Mutating a minibinder against a Chitinivorax thioredoxin

The target was a thiol-disulfide isomerase/thioredoxin from Chitinivorax.

Target sequence: MSVSRWCVLPLLCLSPWAMAYQVGDTVDARWLSRLQVSNQQTVVVDFFAAWCESCRHEMPLLSRLYQRLGPQRMALVGVDVDDDPQLAKRFQADMKAKGALSFPVVDDPQQDIISAFKPIGMPALYIIKAGKVVKVLTGAMPNVDKVVEQALEAKP

Starting binder sequence: EIYLFLPKNPADFVQFAKLQLKRLAKEGNAKAAKIDMEELDAKAKTKDEILEFLRKHGIEYRLIDPQ

Predicted structure:
Amino acid sequence: MSVSRWCVLPLLCLSPWAMAYQVGDTVDARWLSRLQVSNQQTVVVDFFAAWCESCRHEMPLLSRLYQRLGPQRMALVGVDVDDDPQLAKRFQADMKAKGALSFPVVDDPQQDIISAFKPIGMPALYIIKAGKVVKVLTGAMPNVDKVVEQALEAKP
Amino acid sequence: EIYLFLPKNPADFVQFAKLQLKRLAKEGNAKAAKIDMEELDAKAKTKDEILEFLRKHGIEYRLIDPQ
Repeated sequence: MSVSRWCVLPLLCLSPWAMAYQVGDTVDARWLSRLQVSNQQTVVVDFFAAWCESCRHEMPLLSRLYQRLGPQRMALVGVDVDDDPQLAKRFQADMKAKGALSFPVVDDPQQDIISAFKPIGMPALYIIKAGKVVKVLTGAMPNVDKVVEQALEAKP
Repeated sequence: EIYLFLPKNPADFVQFAKLQLKRLAKEGNAKAAKIDMEELDAKAKTKDEILEFLRKHGIEYRLIDPQ
């Protein structure tokens, strides 16, 4: 007399979602709409804040890359996650005046976009092709422009 | 339960940890919801201070080594 109802699948207890978007995930159309981009574009999303010194060092590299490639090769969109709109406005104006911000920015003062992506650190950069995440870059890197360009050239 | 990437800049680490705490509170984490953010800003200005603050409040974290 044995009852074999105990097919326990312990693998279902693992949560792969410590980061909401990982390589291979499809980005929800709601967030593409908020970012003013589409699943027909190659999208690069760059999360930054005024407090983020490492972000400030990467932004001129990304700006120069964006100016060289153009939006058809790379729809680069910055996401300003500062929760103070006046701070965000002043920071972005300062970076533009320095020639360090040449790409479009979407403000995320309620931190809804960043909370959907759930990066594990900042700066955080996501490369999205055909609506799917193909690369995630976390933390500052001195050659971020070369890494991004290489990822744009890689086959999906 | 927050993941914290170890950055070169300690001030960025502290600010990102605060952002993660705000997210946890918004998502209904009871321990994060009890944190007074003004107290946090006053007491946790370095990496070690923010980590100690997290431990004292029972916030689990994982450090991610970039290498």

All structures and binding effects described here were predicted by computer rather than measured.

Round 1 changed Gln15 to Lys in the binder's first helix, and the variant was predicted to bind far more weakly. Gln15 had rested against the target's Trp51, whereas with lysine the binder could not be placed reliably. The old contact alone did not explain so large a loss, and the starting sequence remained the working design.

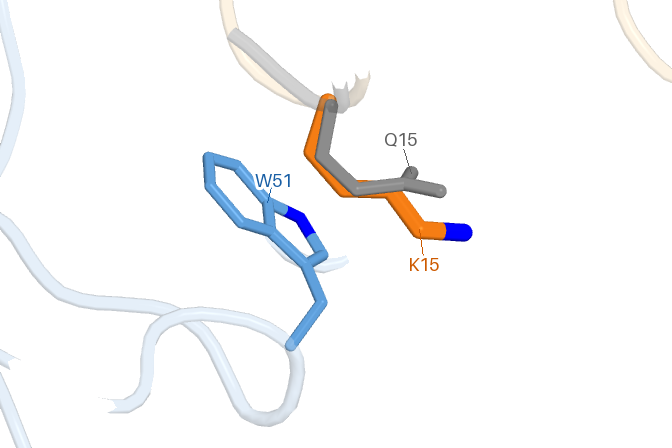
Gln15 to Lys beside the target's Trp51, with the old side chain in gray, the new one in orange and the target in blue. Here and below, any dashes link polar atoms that lie close in one sampled model; only those that persist from model to model count as bonds in the text.

Round 2 combined Phe16 to Leu, Leu19 to Gln and Gln20 to Leu in the same helix, a set expected to hurt badly. Phe16 had lain against the target's loop of Ile120, Gly121 and Met122, Leu19 had met its Ile114, and Gln20 had only grazed its Pro119. No dependable binding arrangement emerged. Disturbing hydrophobic packing was a plausible cause, though no mutation could be singled out.

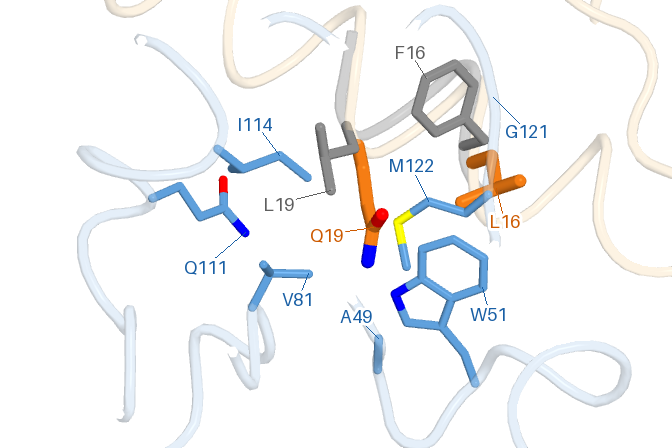
Phe16 to Leu and Leu19 to Gln, overlaid on the earlier pose near the target's Trp51, Ile114 and Met122.

Round 3 paired Tyr3 to Lys and Phe5 to Leu, both in the first strand, with Gln15 to Trp, giving a poorer predicted binder. Lys3 still touched the target's Ile120. Leu5 kept the backbone hydrogen bond to that residue but, being smaller than phenylalanine, no longer reached the target's Gly139. Trp15 met the target's Ala49 as well as Trp51, so a contact gained was no guarantee of a better design.

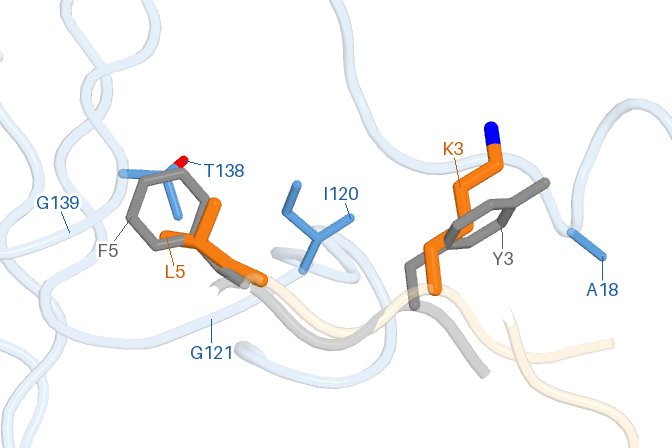
Phe5 to Leu and Tyr3 to Lys with the target's Ile120, Thr138 and Gly139.

Round 4 tried Asp12 to Asn, Gln20 to Asn and Glu27 to Phe along the first helix, together predicted to diminish binding sharply. Asp12 had hydrogen bonded to the backbone of the target's Glu53 and Ser54, at the start of a helix, where exposed amide groups typically welcome a negative charge. Glu27 had formed a salt bridge with the target's Lys118. Removing both acids may explain why the variant's placement became uncertain.

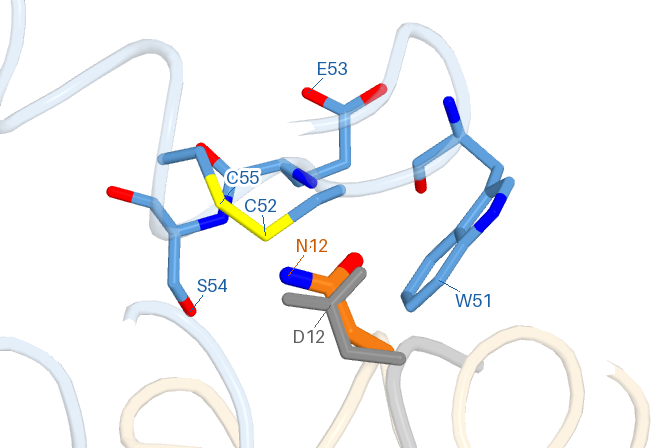
Asp12 to Asn, overlaid on the earlier pose beside the target's Cys52, Glu53 and Ser54.

Round 5 changed only Leu19 to Arg and produced a much poorer predicted binder. Leucine had sat against the target's Ile114, and the variant yielded no trustworthy complex. A long, charged side chain probably suited this greasy spot poorly.

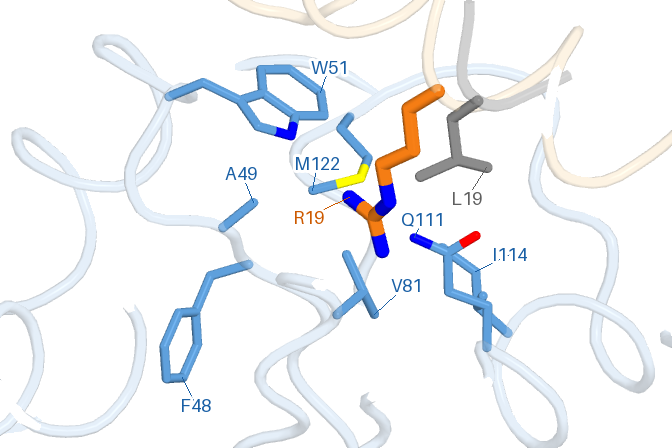
Leu19 to Arg, overlaid on the earlier pose among the target's Trp51, Val81 and Ile114.

Round 6 changed Lys26 to Arg, late in the first helix, and was predicted to boost binding. Lysine had made a salt bridge with the target's Asp112 and a hydrogen bond to the backbone of its Gln110. Arginine traded these for hydrogen bonds to the target's Gln111 and Ser115, perhaps because its broad, forked tip could span them. This became the working design.

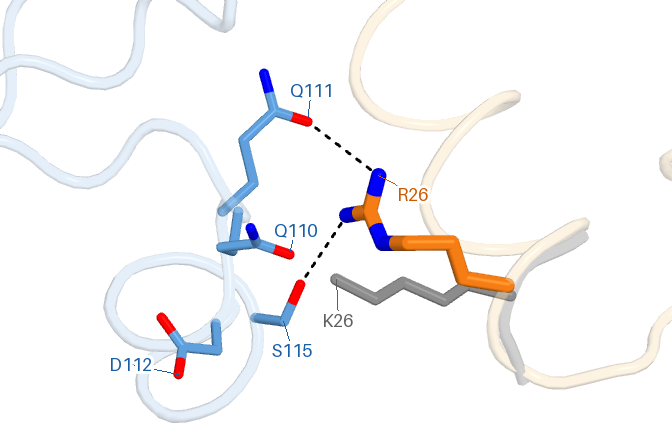
Lys26 to Arg with the target's Gln110, Gln111, Asp112 and Ser115.

Round 7 brought together Asp12 to Thr, Phe16 to Leu and Gln20 to Ile, and the result was predicted to bind much more weakly. It had no convincing position on the target. The likely costs were Asp12's hydrogen bonds and Phe16's packing, which in the working design also included the target's Trp51.

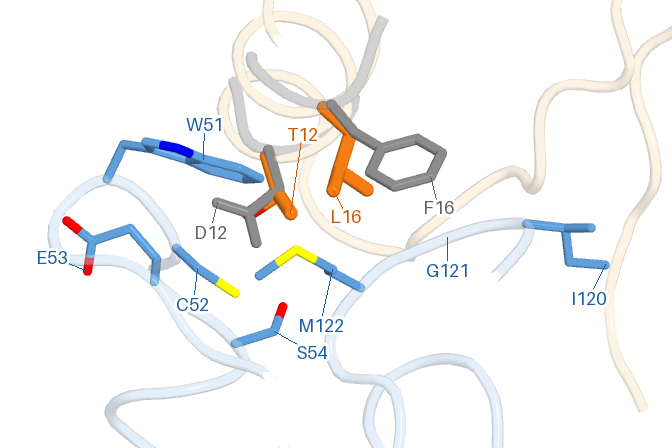
Phe16 to Leu and Asp12 to Thr, overlaid on the earlier pose near the target's Trp51, Glu53, Ser54 and Met122.

Round 8 made Tyr3 to His in the first strand and Ala11 to Ser in the first helix, a pair expected to help. Histidine leaned on the target's Ile120 as tyrosine had, and binder position 11 made no lasting contact before or after. The contacts did not explain the gain, but both mutations were carried forward.

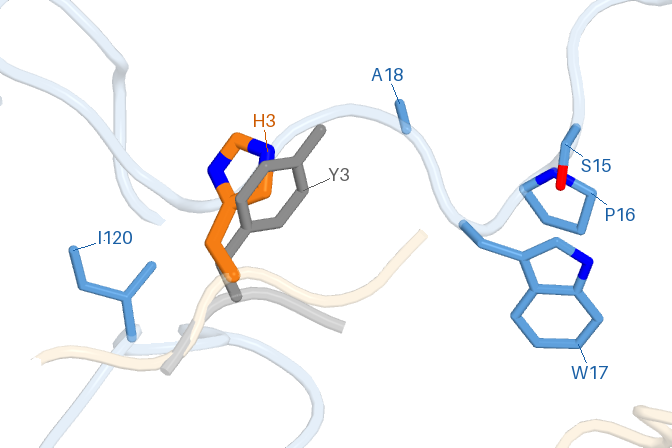
Tyr3 to His near the target's Trp17, Ala18 and Ile120.

Round 9 took Arg26 to Leu, which was expected to hurt. Leucine's side chain could not hydrogen bond to the target's Gln111 and Ser115, and it found no steady partner of its own. Although the binder's Leu19 picked up contact with Gln111, the result suggested that position 26 needed reach and a polar tip.

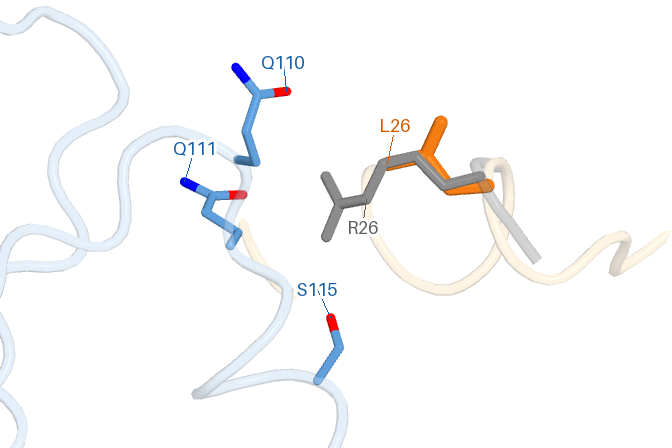
Arg26 to Leu with the target's Gln110, Gln111 and Ser115.

Round 10 combined Asn9 to Gln, in the loop before the first helix, with Phe16 to Tyr and Leu19 to Val, and was predicted to diminish binding. Gln9 settled against the target's Glu53, while Tyr16 added contact with its Ile114 and a hydrogen bond to the backbone of its Pro119. However, the shorter Val19 lost Ile114, and Arg26 lost its bond to the target's Gln111. These losses may have outweighed the gains, leaving tyrosine's own effect unknown.

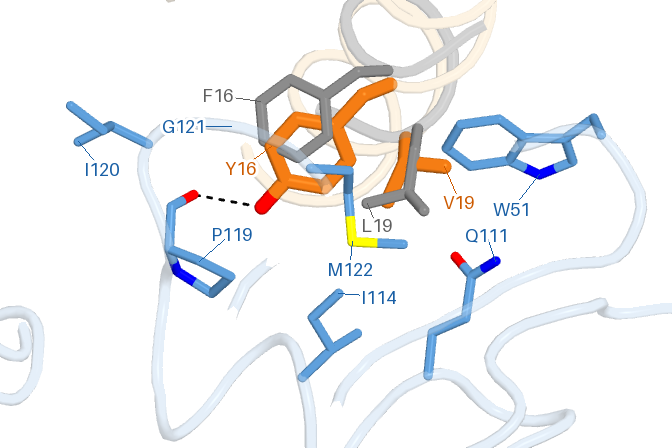
Phe16 to Tyr and Leu19 to Val among the target's Trp51, Ile114, Pro119 and Met122.

Round 11 tested Phe16 to Leu alone, and the variant was a far poorer predicted binder. Without the ring that had nestled between the target's Trp51 and its Ile120 to Met122 loop, no reliable complex formed in the prediction. Hydrophobic character alone was apparently not enough here. This mutation could also have accounted for the losses in rounds 2 and 7.

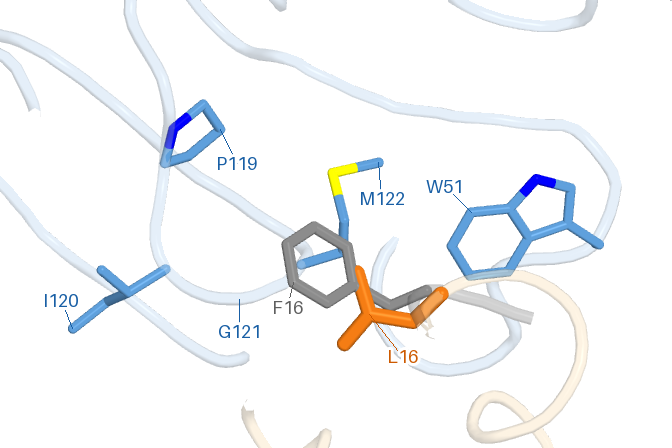
Phe16 to Leu with the target's Trp51, Ile120, Gly121 and Met122.

Round 12 introduced Gln15 to Arg with two loop mutations, Pro7 to Ser and Asp65 to Pro, and the design was predicted to bind more tightly. Arg15 lay against the target's Trp51, Ser7 just brushed its Ser54, and Pro65 had no stable contact. The binder's Asn9 gained a hydrogen bond to the target's Glu53, while Phe16 lost touch with Trp51. Arginine's flat tip may suit a tryptophan ring better than lysine's amine did, but the credit could not be divided. All three mutations joined the working design.

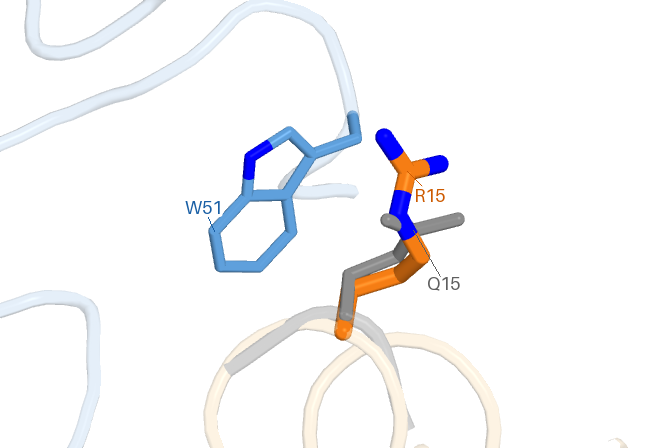
Gln15 to Arg beside the target's Trp51.

Round 13 changed Lys34 to Ala and Met37 to Phe, in the second and third helices, and left predicted binding essentially unchanged. Neither position engaged the target, although the binder's Leu19 gained contact with the target's Gln111. The mutations were not kept.

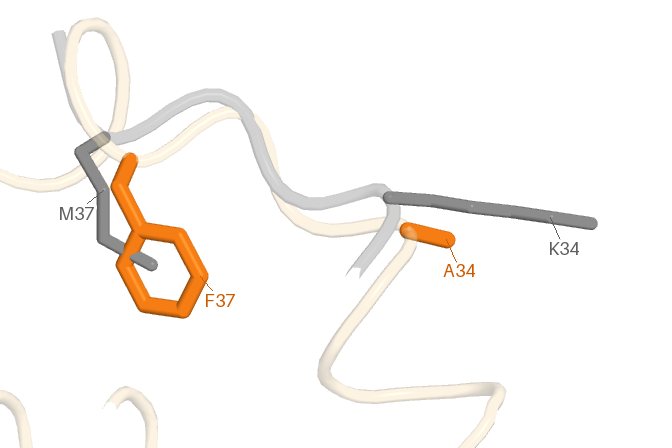
Lys34 to Ala and Met37 to Phe, with no target residue close enough to draw.

Round 14 paired Phe16 to Ile with Arg23 to Ser in the first helix, and was expected to hurt greatly. Ile16 held on to the target's Gly121 and Met122 but lost Ile120. Ser23 scarcely reached the target's Ser115 and Lys118, against which arginine had packed despite sharing the lysine's charge. The binder's Asp12 and Arg26 also lost hydrogen bonding, suggesting that the smaller side chains had unsettled the whole helix.

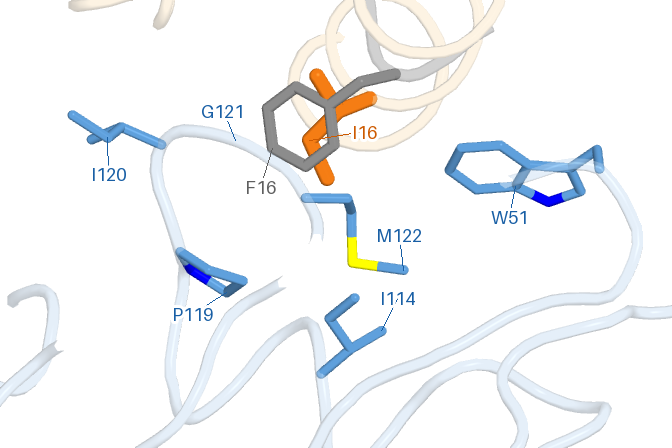
Phe16 to Ile with the target's Trp51, Ile120, Gly121 and Met122.

Round 15 made Ile2 to Leu in the first strand, Ala33 to Gln in the second helix and Leu54 to Met in the fourth, giving a better predicted binder. None of these positions made steady contact with the target, yet Phe16 regained its contact with the target's Trp51. A subtle adjustment of the binder's fold was one possible reason. All three were carried forward.

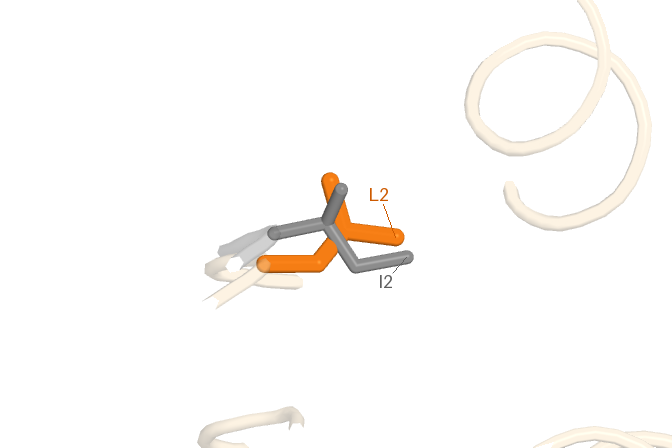
Ile2 to Leu, with no target residue close enough to draw.

Round 16 changed Ser7 to Tyr, and the variant was predicted to bind more weakly. Where serine had merely skimmed the target's Ser54, tyrosine pressed against its Gly121 and Met122 and hydrogen bonded to the Met122 backbone. Meanwhile, the binder's Asn9 lost its bond to the target's Glu53, so fitting the large ring may have disturbed the binder's loop.

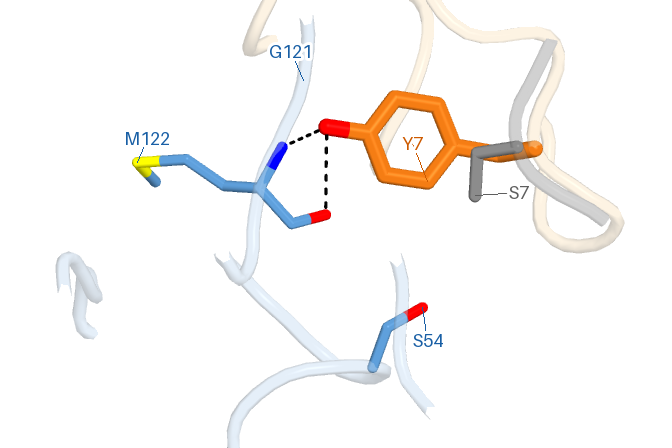
Ser7 to Tyr with the target's Ser54, Gly121 and Met122.

Round 17 combined Asp12 to Leu with Ile64 to Thr, the latter in the second strand, and was predicted to diminish binding severely. Leucine's side chain could not replace aspartate's hydrogen bonds to the target's Glu53 and Ser54, and threonine offered less hydrophobic surface where Ile64 had met the target's Ile120. Either could have left the binder without a well-defined position.

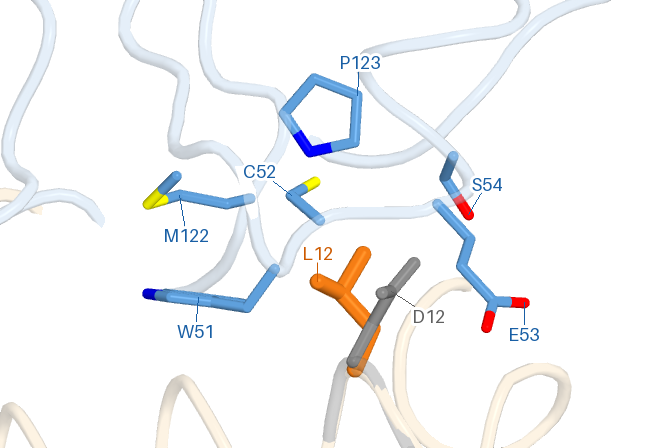
Asp12 to Leu, overlaid on the earlier pose beside the target's Cys52, Glu53 and Ser54.

The best design overall came from round 15. It was predicted to bind far more tightly than the start, with a confidently modelled interface. It carried Ile2 to Leu, Tyr3 to His, Pro7 to Ser, Ala11 to Ser, Gln15 to Arg, Lys26 to Arg, Ala33 to Gln, Leu54 to Met and Asp65 to Pro.

Final binder sequence: ELHLFLSKNPSDFVRFAKLQLKRLAREGNAKAQKIDMEELDAKAKTKDEILEFMRKHGIEYRLIPPQ

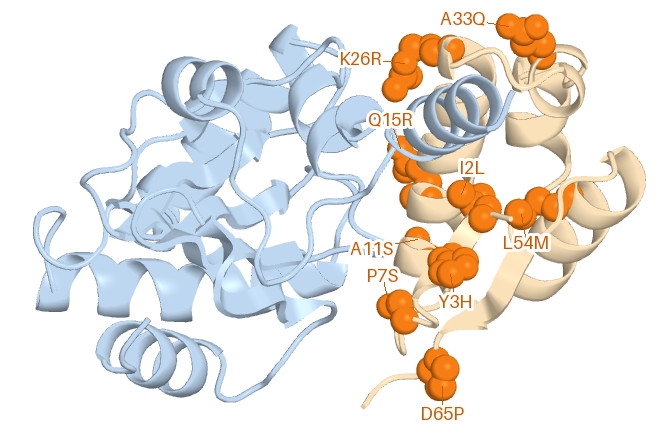
The final complex, with the target in pale blue, the binder in pale orange and side chains that differ from the start as orange spheres.

Against this target, the predictions favored a binder helix with phenylalanine at 16 against the target's Ile120 to Met122 loop, leucine at 19 near its Gln111 and Ile114, and arginine at 26 bonding to its Gln111 and Ser115. Single mutations supported each of these. They also favored aspartate at 12 facing the target's Glu53 and Ser54, although it was only ever replaced alongside other mutations.

With less direct support, the favored binder placed Arg15 on the target's Trp51, Asn9 by its Glu53, and Arg23 and Glu27 by its Lys118. The binder's His3, Phe5 and Ile64 gathered around the target's Ile120, with Phe5 adding a backbone hydrogen bond. On the binder, the predictions argued against aliphatic replacements at 16, lysine at 15, arginine at 19, leucine at 26, tyrosine at 7 and, probably, any loss of the acid at 12.